Target, a DUF7673 family protein from Microbulbifer: MSSFSPIQSVDTLLTVANGYSGASAIAAQVLLSAWNSNDFTVPVAELALLDGDNDQHALNLITDKDPQNVIAHGEKKFRTLCVEWSHLETQRKGTV

Starting nanobody binder, numbered sequentially along its chain: EVQLVESGGGLVQAGGSLRLSCVASGIDVSIRILAWYRQPPGNERDWVATIYYDATAYADSVKGRFTVSRDNAKNTLYLQMNSLEPEDTATYYCWDQRNRIWGQGTLVTVSS

Predicted complex (target, then binder):
Amino acid sequence: MSSFSPIQSVDTLLTVANGYSGASAIAAQVLLSAWNSNDFTVPVAELALLDGDNDQHALNLITDKDPQNVIAHGEKKFRTLCVEWSHLETQRKGTV
Amino acid sequence: EVQLVESGGGLVQAGGSLRLSCVASGIDVSIRILAWYRQPPGNERDWVATIYYDATAYADSVKGRFTVSRDNAKNTLYLQMNSLEPEDTATYYCWDQRNRIWGQGTLVTVSS
Repeated sequence: MSSFSPIQSVDTLLTVANGYSGASAIAAQVLLSAWNSNDFTVPVAELALLDGDNDQHALNLITDKDPQNVIAHGEKKFRTLCVEWSHLETQRKGTV
Repeated sequence: EVQLVESGGGLVQAGGSLRLSCVASGIDVSIRILAWYRQPPGNERDWVATIYYDATAYADSVKGRFTVSRDNAKNTLYLQMNSLEPEDTATYYCWDQRNRIWGQGTLVTVSS
């Protein structure tokens, strides 16, 4: 589980999150939970839906204990991702 | 204690405008992920808009017609609704994502 750097994993997942697929939603949630764990959660059961190396990138980021790898990509990029995907937190929790 | 109180709802004709307010206490609106949702009669709550610092996003059904904003000095979130349509009829709620707290809601009825 050490074949990818955390920064490589952030870059890869950001590319996935910019897509229009169910994988994009999962990647966004992983990135946002790493960026701000107080406001975002990871849908652990859904990680298995990620293809290729993307499940390994998600695990790499989830187990990374240094948030600087995420913060270094810039606050503005994560603010944009945040507002675009914030609604997933209410849909998955049964909160209406 | 955290409270969110919506106001500004009412009856309006199609094509009209309303501005909703959400006054917050116990949180600082300037640093929170805040959103508007709406619940049409007999339906689930639907996302409308989210604001966080200078970033905003909108549901496709309201884009170009609704604007989310805030007044940090008044600790208040706003939703400006223009070109209202009957399908905009709903109870509107504000949401603080950190605490997972809803307001009580304010009813908007759009008649044709």

All structures and binding effects here are model predictions, and experiments might show otherwise.

## Mutant 1

Q: The template, meaning the best design so far, is the starting nanobody. In its CDR2 loop, Thr50 touches target Val83 and hydrogen-bonds to Ser86, while Tyr53 lies against target Arg79. Is T50V with Y53Q predicted to hold the target more firmly?

A: No, far less firmly, and no reliable complex emerges. Valine lacks threonine's hydroxyl and glutamine lacks tyrosine's ring, so either loss could matter.

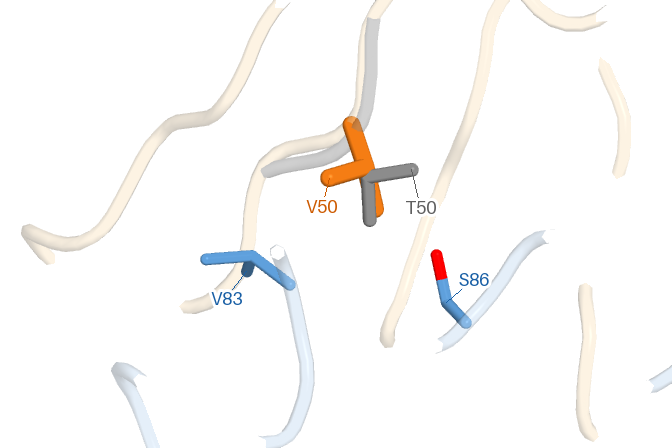
T50V laid onto the template's pose near target Val83 and Ser86, with the old side chain gray, the new orange and target residues blue. In every panel, a dashed line is a polar contact in that particular model; only those that persist from model to model count as bonds in the text.

## Mutant 2

Q: In CDR2, Ile51 grazes target Val83, and Ala57 rests on target Val83 and Glu84. Evaluate I51N with A57V: better, worse or equivalent?

A: A much worse predicted binder, with uncertain placement. Position 51 usually faces a nanobody's core, where polar asparagine may destabilize the loop. Valine might also crowd the target helix.

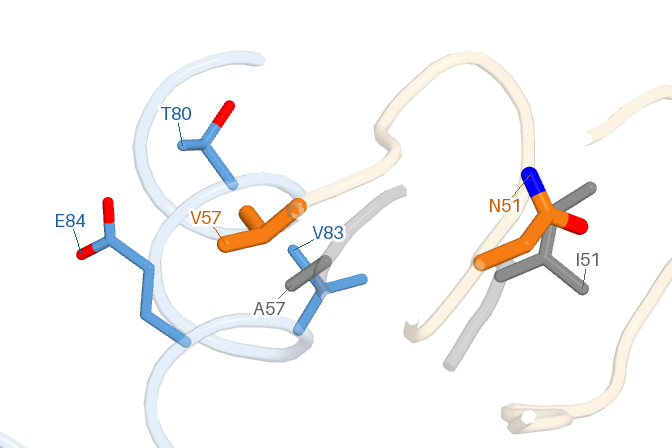
A57V and I51N with target Thr80, Val83 and Glu84.

## Mutant 3

Q: Ala55 in CDR2 touches target Arg79 and Val83, and Gln97 in CDR3 hydrogen-bonds to the backbone of target Asp39. Does A55F with Q97E raise predicted binding?

A: It doesn't; it lowers it sharply, leaving no trustworthy pose. Phenylalanine may be too bulky, and glutamate brings negative charge near target Asp39 while giving up a hydrogen-bond donor.

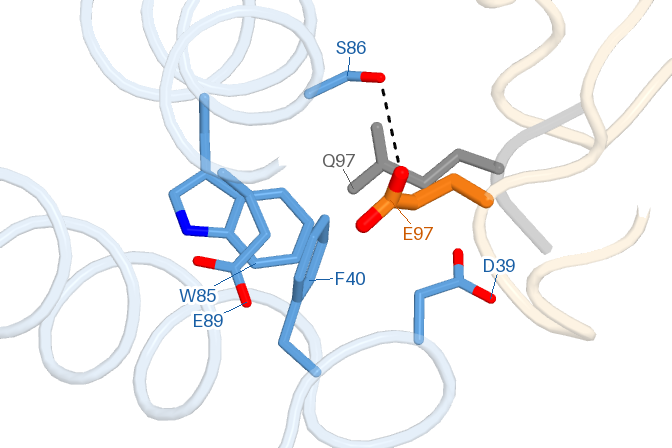
Q97E with target Asp39, Trp85, Ser86 and Glu89.

## Mutant 4

Q: Tyr52 in CDR2 contacts target Trp35, Arg79 and Cys82. Arg98 in CDR3 touches target Asn38 and holds Asp39 by a salt bridge and a backbone hydrogen bond. What is predicted for Y52L with R98W?

A: Decline, and a steep one. The binding geometry is unresolved. Losing either the broad aromatic surface or the charge pairing could account for it.

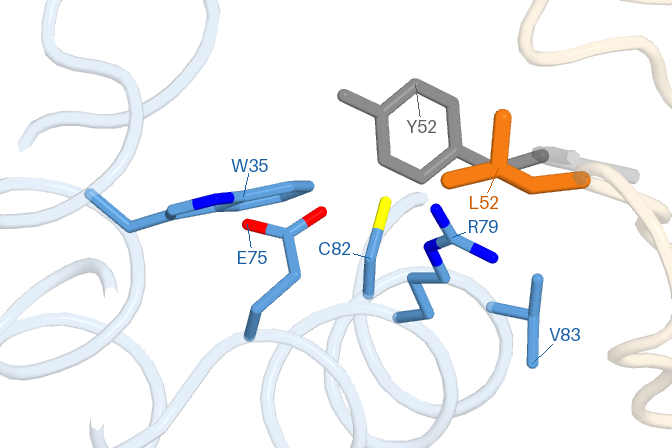
Y52L with target Trp35, Arg79, Cys82 and Val83.

## Mutant 5

Q: In CDR2, Asp54 forms a salt bridge with target Arg79, and Thr56 brushes target Val83. Binder Arg98 pairs with target Asp39. Should D54T, T56E and R98P give a firmer modelled grip?

A: No, a far weaker one, with no dependable pose. Threonine and proline cannot make those salt bridges, which plausibly removes an anchor from each loop.

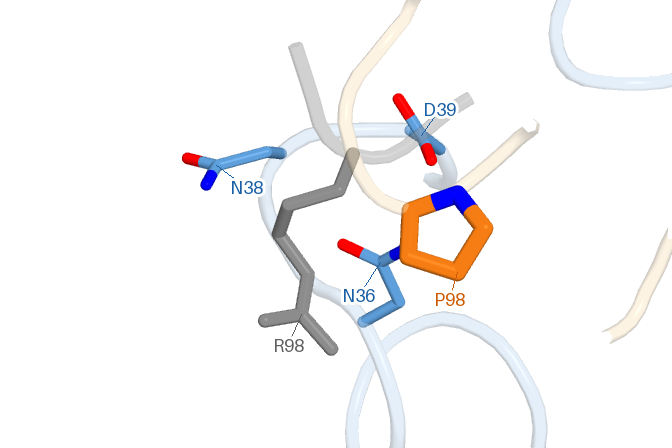
R98P with target Asn36, Asn38 and Asp39.

## Mutant 6

Q: Binder Thr50 meets target Val83 and Ser86, Tyr52 covers target Trp35, Arg79 and Cys82, and Thr56 skims target Val83. How do T50I, Y52P and T56P together compare with the template?

A: They make a far worse predicted binder that cannot be placed reliably. Prolines restrict the backbone and may distort CDR2, besides the loss of a ring and a hydrogen bond.

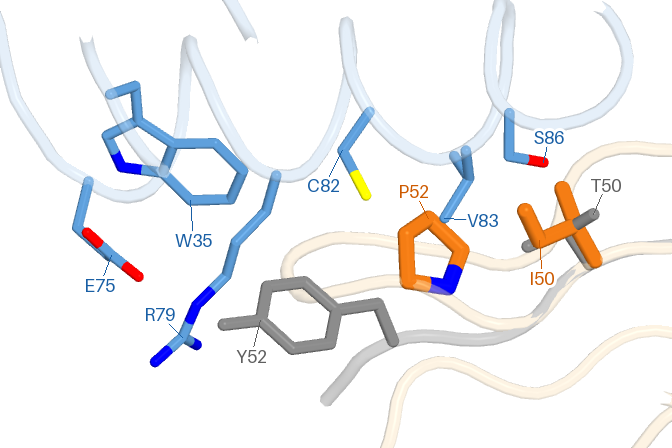
Y52P and T50I laid onto the template's pose near target Trp35, Arg79, Cys82, Val83 and Ser86.

## Mutant 7

Q: Binder Ala57 sits against target Val83 and Glu84, while Arg98 touches target Asn38 and bonds to Asp39. Say whether A57G with R98K raises predicted binding.

A: It does, and this mutant becomes the template. Gly57 only grazes target Val83, and Lys98 only grazes Asp39. Binder Gln97 now nestles against target Trp85 and Ser86, hydrogen-bonding to the latter. Meanwhile binder Tyr37 and Thr50 lose their hydrogen bonds to target Thr90 and Ser86, and Ile33 leaves Asp39. Smaller side chains may let the nanobody settle differently on the helix, though neither edit can be credited alone.

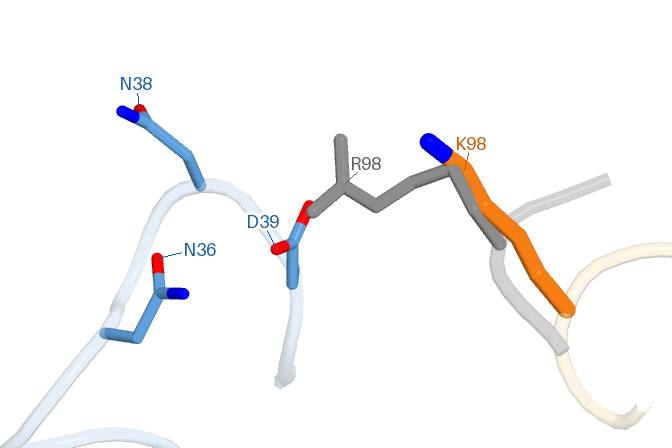
R98K with target Asn36, Asn38 and Asp39.

## Mutant 8

Q: Ile31 and Arg32 in CDR1 have no lasting target contact, and Arg100 in CDR3 now hydrogen-bonds to the backbone of target Gly94. What verdict describes the predicted effect of I31T, R32H and R100L?

A: Improvement, and all three edits enter the template. None of the new residues touches the target steadily. Elsewhere, binder Lys98 gains a salt bridge with target Asp39 and Tyr37 reaches target Val96, while Trp102 leaves target Thr95. The benefit may be indirect, since the edited residues' own contacts do not explain it.

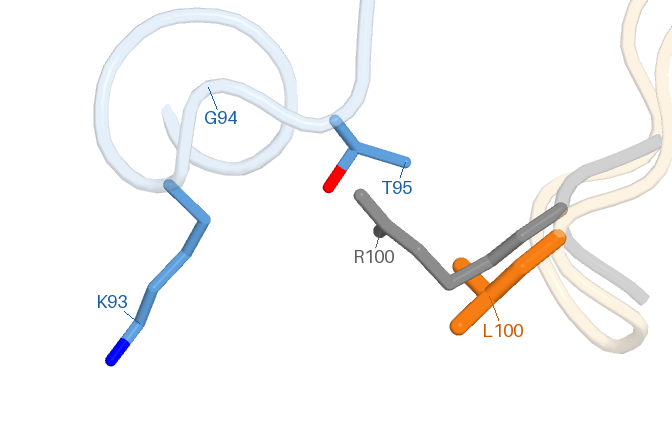
R100L with target Lys93, Gly94 and Thr95.

## Mutant 9

Q: Binder Gly57 grazes target Val83, and Lys98 pairs with target Asp39. Gln97 lies against target Trp85 and hydrogen-bonds to Ser86 and Thr90. Are G57A, Q97H and K98R expected to bind the target more firmly?

A: No, much less firmly. Ala57 regains target Val83 and Glu84, and Arg98 touches Asn38 while keeping the salt bridge. His97 still touches Ser86 but hydrogen-bonds to Glu89 and the Asp39 backbone instead. Binder Ile33 trades target Trp85 for Asp39, and Tyr37 leaves Thr90. Two edits reverse mutant 7 and seem to restore the earlier seating, so histidine cannot take the blame alone.

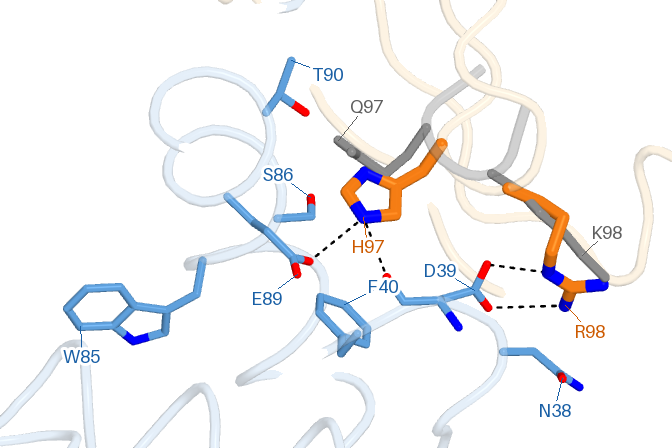
Q97H and K98R with target Asn38, Asp39, Trp85, Ser86, Glu89 and Thr90.

## Mutant 10

Q: Binder Ile51 brushes target Val83, Tyr53 leans on Arg79, and Gln97 bonds to Ser86 and Thr90. Evaluate I51W, Y53Q and Q97L against the template.

A: A much worse binder in the prediction, without a credible pose. Leucine cannot replace glutamine's hydrogen bonds, tryptophan may overfill position 51, and the ring beside target Arg79 is gone.

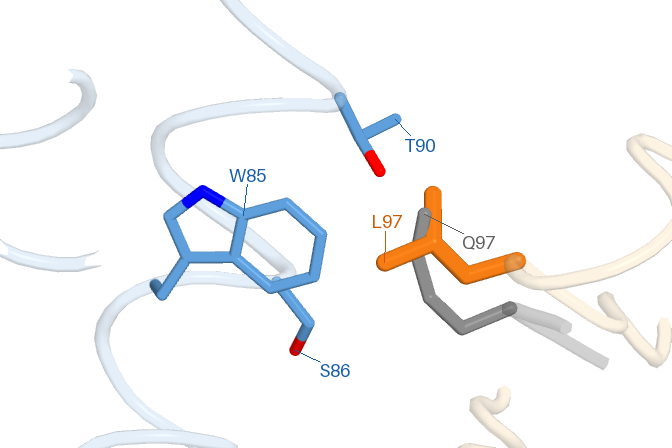
Q97L with target Trp85, Ser86 and Thr90.

## Mutant 11

Q: Asp28 in CDR1 makes no regular target contact, and binder Tyr52 now rests on target Arg79 and Cys82. Does D28T with Y52W raise computed binding?

A: It doesn't; it lowers it greatly, and the placement is uncertain. Tryptophan stays aromatic but may be too large for this site. An indirect effect of D28T remains possible.

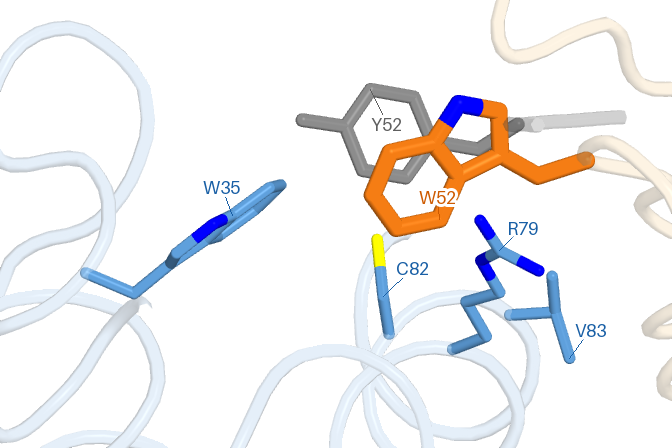
Y52W with target Trp35, Arg79, Cys82 and Val83.

## Mutant 12

Q: Binder Tyr52 contacts target Arg79 and Cys82, and Gln97 contacts Trp85, Ser86 and Thr90. Sum up the prediction for Y52R with Q97M.

A: Decline, by a wide margin. No convincing complex forms in the model. The new arginine may be repelled by target Arg79, and methionine is a poor partner for the target's hydroxyls.

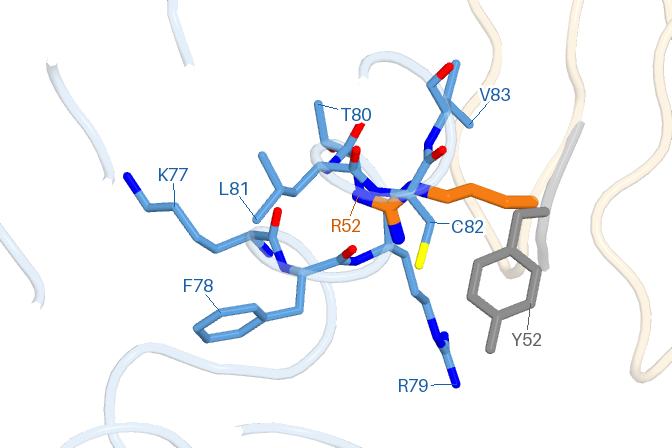
Y52R laid onto the template's pose near target Arg79, Cys82 and Val83.

## Mutant 13

Q: Ile33 in CDR1 fits against target Phe40, Cys82 and Trp85. Binder Tyr53 touches target Arg79, and Gln97 bonds to Ser86 and Thr90. Would I33Y, Y53R and Q97P tighten predicted binding?

A: No, they loosen it greatly, and the pose is in doubt. Tyrosine may overfill the hydrophobic patch, arginine puts like charges together, and proline gives up the side-chain hydrogen bonds.

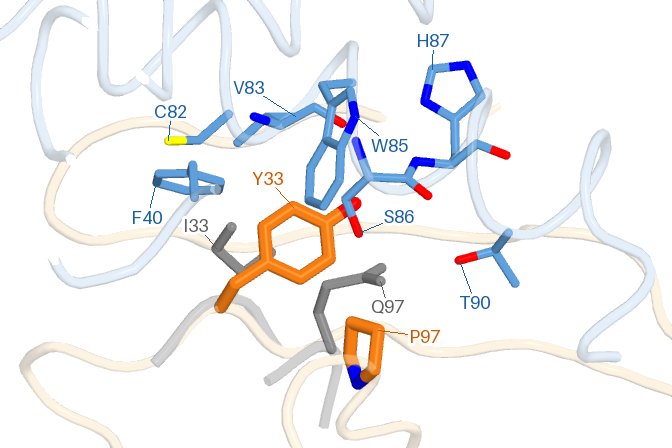
I33Y and Q97P laid onto the template's pose near target Phe40, Cys82, Trp85, Ser86 and Thr90.

## Mutant 14

Q: Binder Tyr52 and Tyr53 both lie against target Arg79, while Gln97 engages Trp85, Ser86 and Thr90. Is the Y52R, Y53R and Q97P mutant better, worse or equivalent?

A: Far worse, as predicted binders go, with no settled arrangement. Aromatic rings suit an arginine neighbour, whereas added positive charges probably repel it. Proline may also bend CDR3.

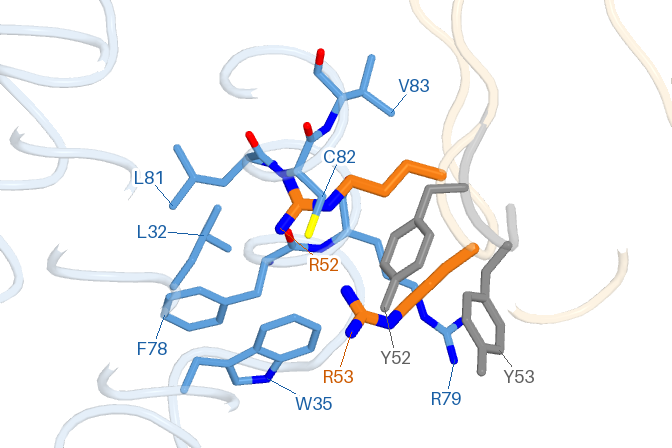
Y52R and Y53R laid onto the template's pose near target Trp35, Arg79 and Cys82.

## Mutant 15

Q: Binder Ile33 touches target Phe40, Cys82 and Trp85, and Asp54 pairs with target Arg79. Say whether I33M with D54F raises modelled binding.

A: It doesn't; binding drops steeply, and no pose can be trusted. Phenylalanine cannot form the salt bridge, and flexible methionine may fill the patch less well than branched isoleucine.

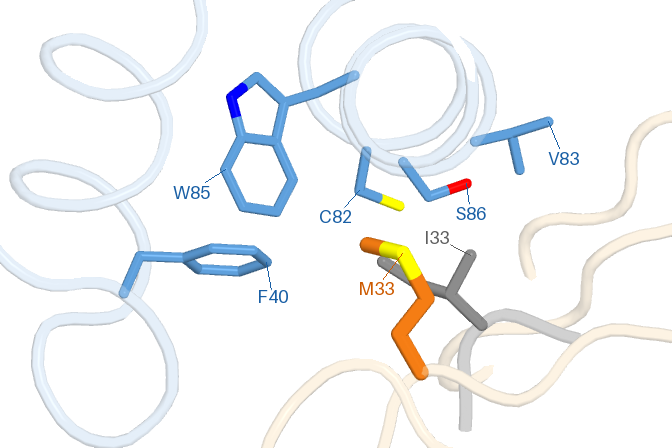
I33M with target Phe40, Cys82 and Trp85.

## Mutant 16

Q: With binder Ile33 on that same patch and Asp54 paired with target Arg79, what verdict describes the predicted result of I33L with D54E?

A: Decline, a large one despite the conservative edits. Glu54 keeps the salt bridge. Leu33 touches target Cys82 and Ser86 but misses Phe40 and Trp85. Binder Gln97 loses target Trp85 and its hydrogen bond to Ser86, and Tyr37 loses Val96, though Trp102 regains Thr95. Isoleucine's shape may matter beyond its hydrophobicity, but the longer glutamate could also shift the fit.

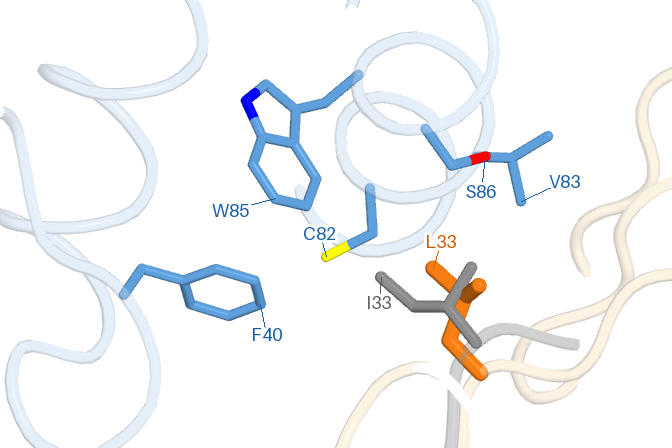
I33L with target Phe40, Cys82, Trp85 and Ser86.

## Mutant 17

Q: Binder Ala55 rests on target Arg79, and Gln97 hydrogen-bonds to target Ser86 and Thr90. Does A55L with Q97L leave the target more firmly bound in the model?

A: No, far less firmly, and the binder has no clear placement. Both edits add hydrophobic surface, but position 55 may lack room and position 97 faces polar groups.

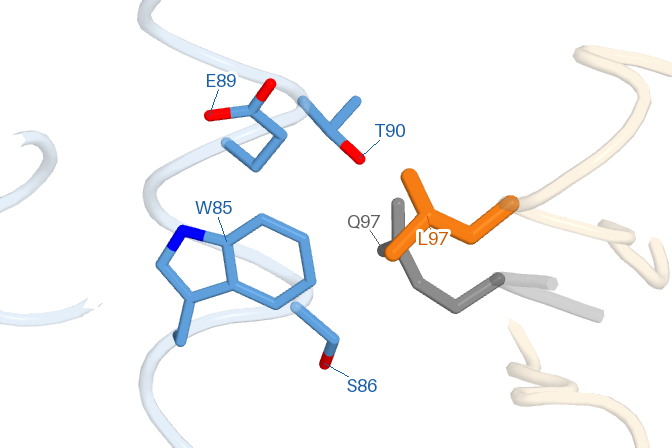
Q97L with target Trp85, Ser86, Glu89 and Thr90.

## Mutant 18

Q: Binder Ile33 contacts target Phe40, Cys82 and Trp85, Ala55 contacts Arg79, and Leu100 has no steady partner. How do I33H, A55D and L100R rate together?

A: As a much worse predicted binder, lacking a reliable pose. Polar histidine probably suits the hydrophobic patch poorly. Aspartate could in principle pair with target Arg79, but any benefit is hidden here, as is the effect of restoring Arg100.

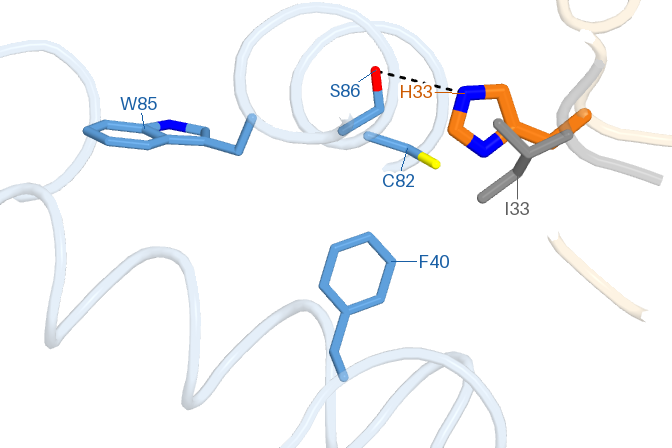
I33H with target Phe40, Cys82, Trp85 and Ser86.

## Mutant 19

Q: Binder Tyr53 and Ala55 touch target Arg79, and Gln97 bonds to Ser86 and Thr90. Do Y53R, A55Y and Q97K raise predicted binding?

A: They don't; they lower it greatly, leaving the geometry undetermined. Likely causes include repulsion from target Arg79, crowding at position 55, and lysine's inability to accept hydrogen bonds as glutamine can.

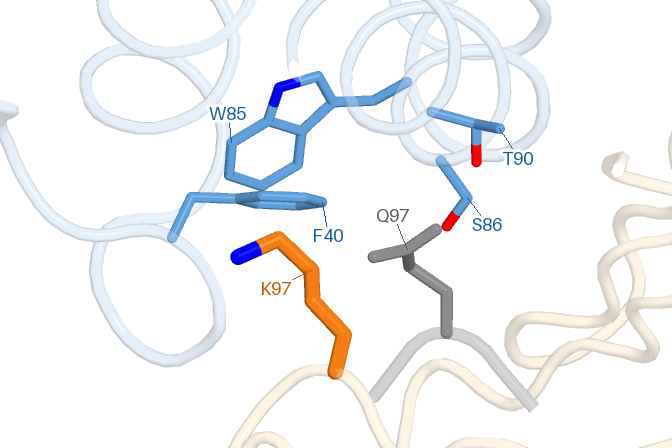
Q97K with target Phe40, Trp85, Ser86 and Thr90.

## What the target wants

The best design is mutant 8, carrying I31T, R32H, A57G, R98K and R100L. It is predicted to bind far better than the starting nanobody, with moderate confidence in its interface.

Its sequence: EVQLVESGGGLVQAGGSLRLSCVASGIDVSTHILAWYRQPPGNERDWVATIYYDATGYADSVKGRFTVSRDNAKNTLYLQMNSLEPEDTATYYCWDQKNLIWGQGTLVTVSS

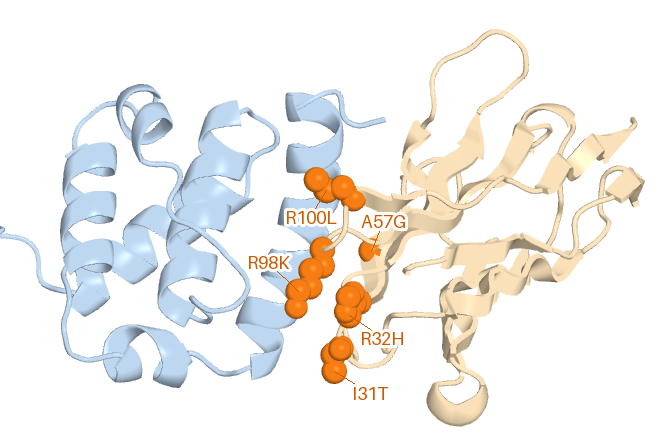
The whole final complex, with the target pale blue, the binder pale orange and side chains that differ from the start as orange spheres.

The predictions favor a binder fitted along the target helix from Arg79 to Thr90. Target Arg79 is met by aromatic Tyr52 and Tyr53, acidic Asp54 and small Ala55. The hydrophobic patch of target Phe40, Cys82 and Trp85 takes branched Ile33. Target Ser86 and Thr90 suit the neutral amide of Gln97, and target Asp39 pairs with the positive charge of Lys98. Binder Thr50 covers target Val83, with glycine favored nearby at 57. Binder Trp47 on His87, Tyr37 and Trp95 on Thr90, and Tyr37, Arg45 and Trp102 on Val96 complete the interface, though these positions are never varied.

Because every mutant combines edits, the preferences at single positions are inferences. The predictions argue against positive charge facing target Arg79, prolines in the contact loops, bulk at binder positions 55 and 57, and replacing Ile33, Tyr52 or Gln97, even with similar residues.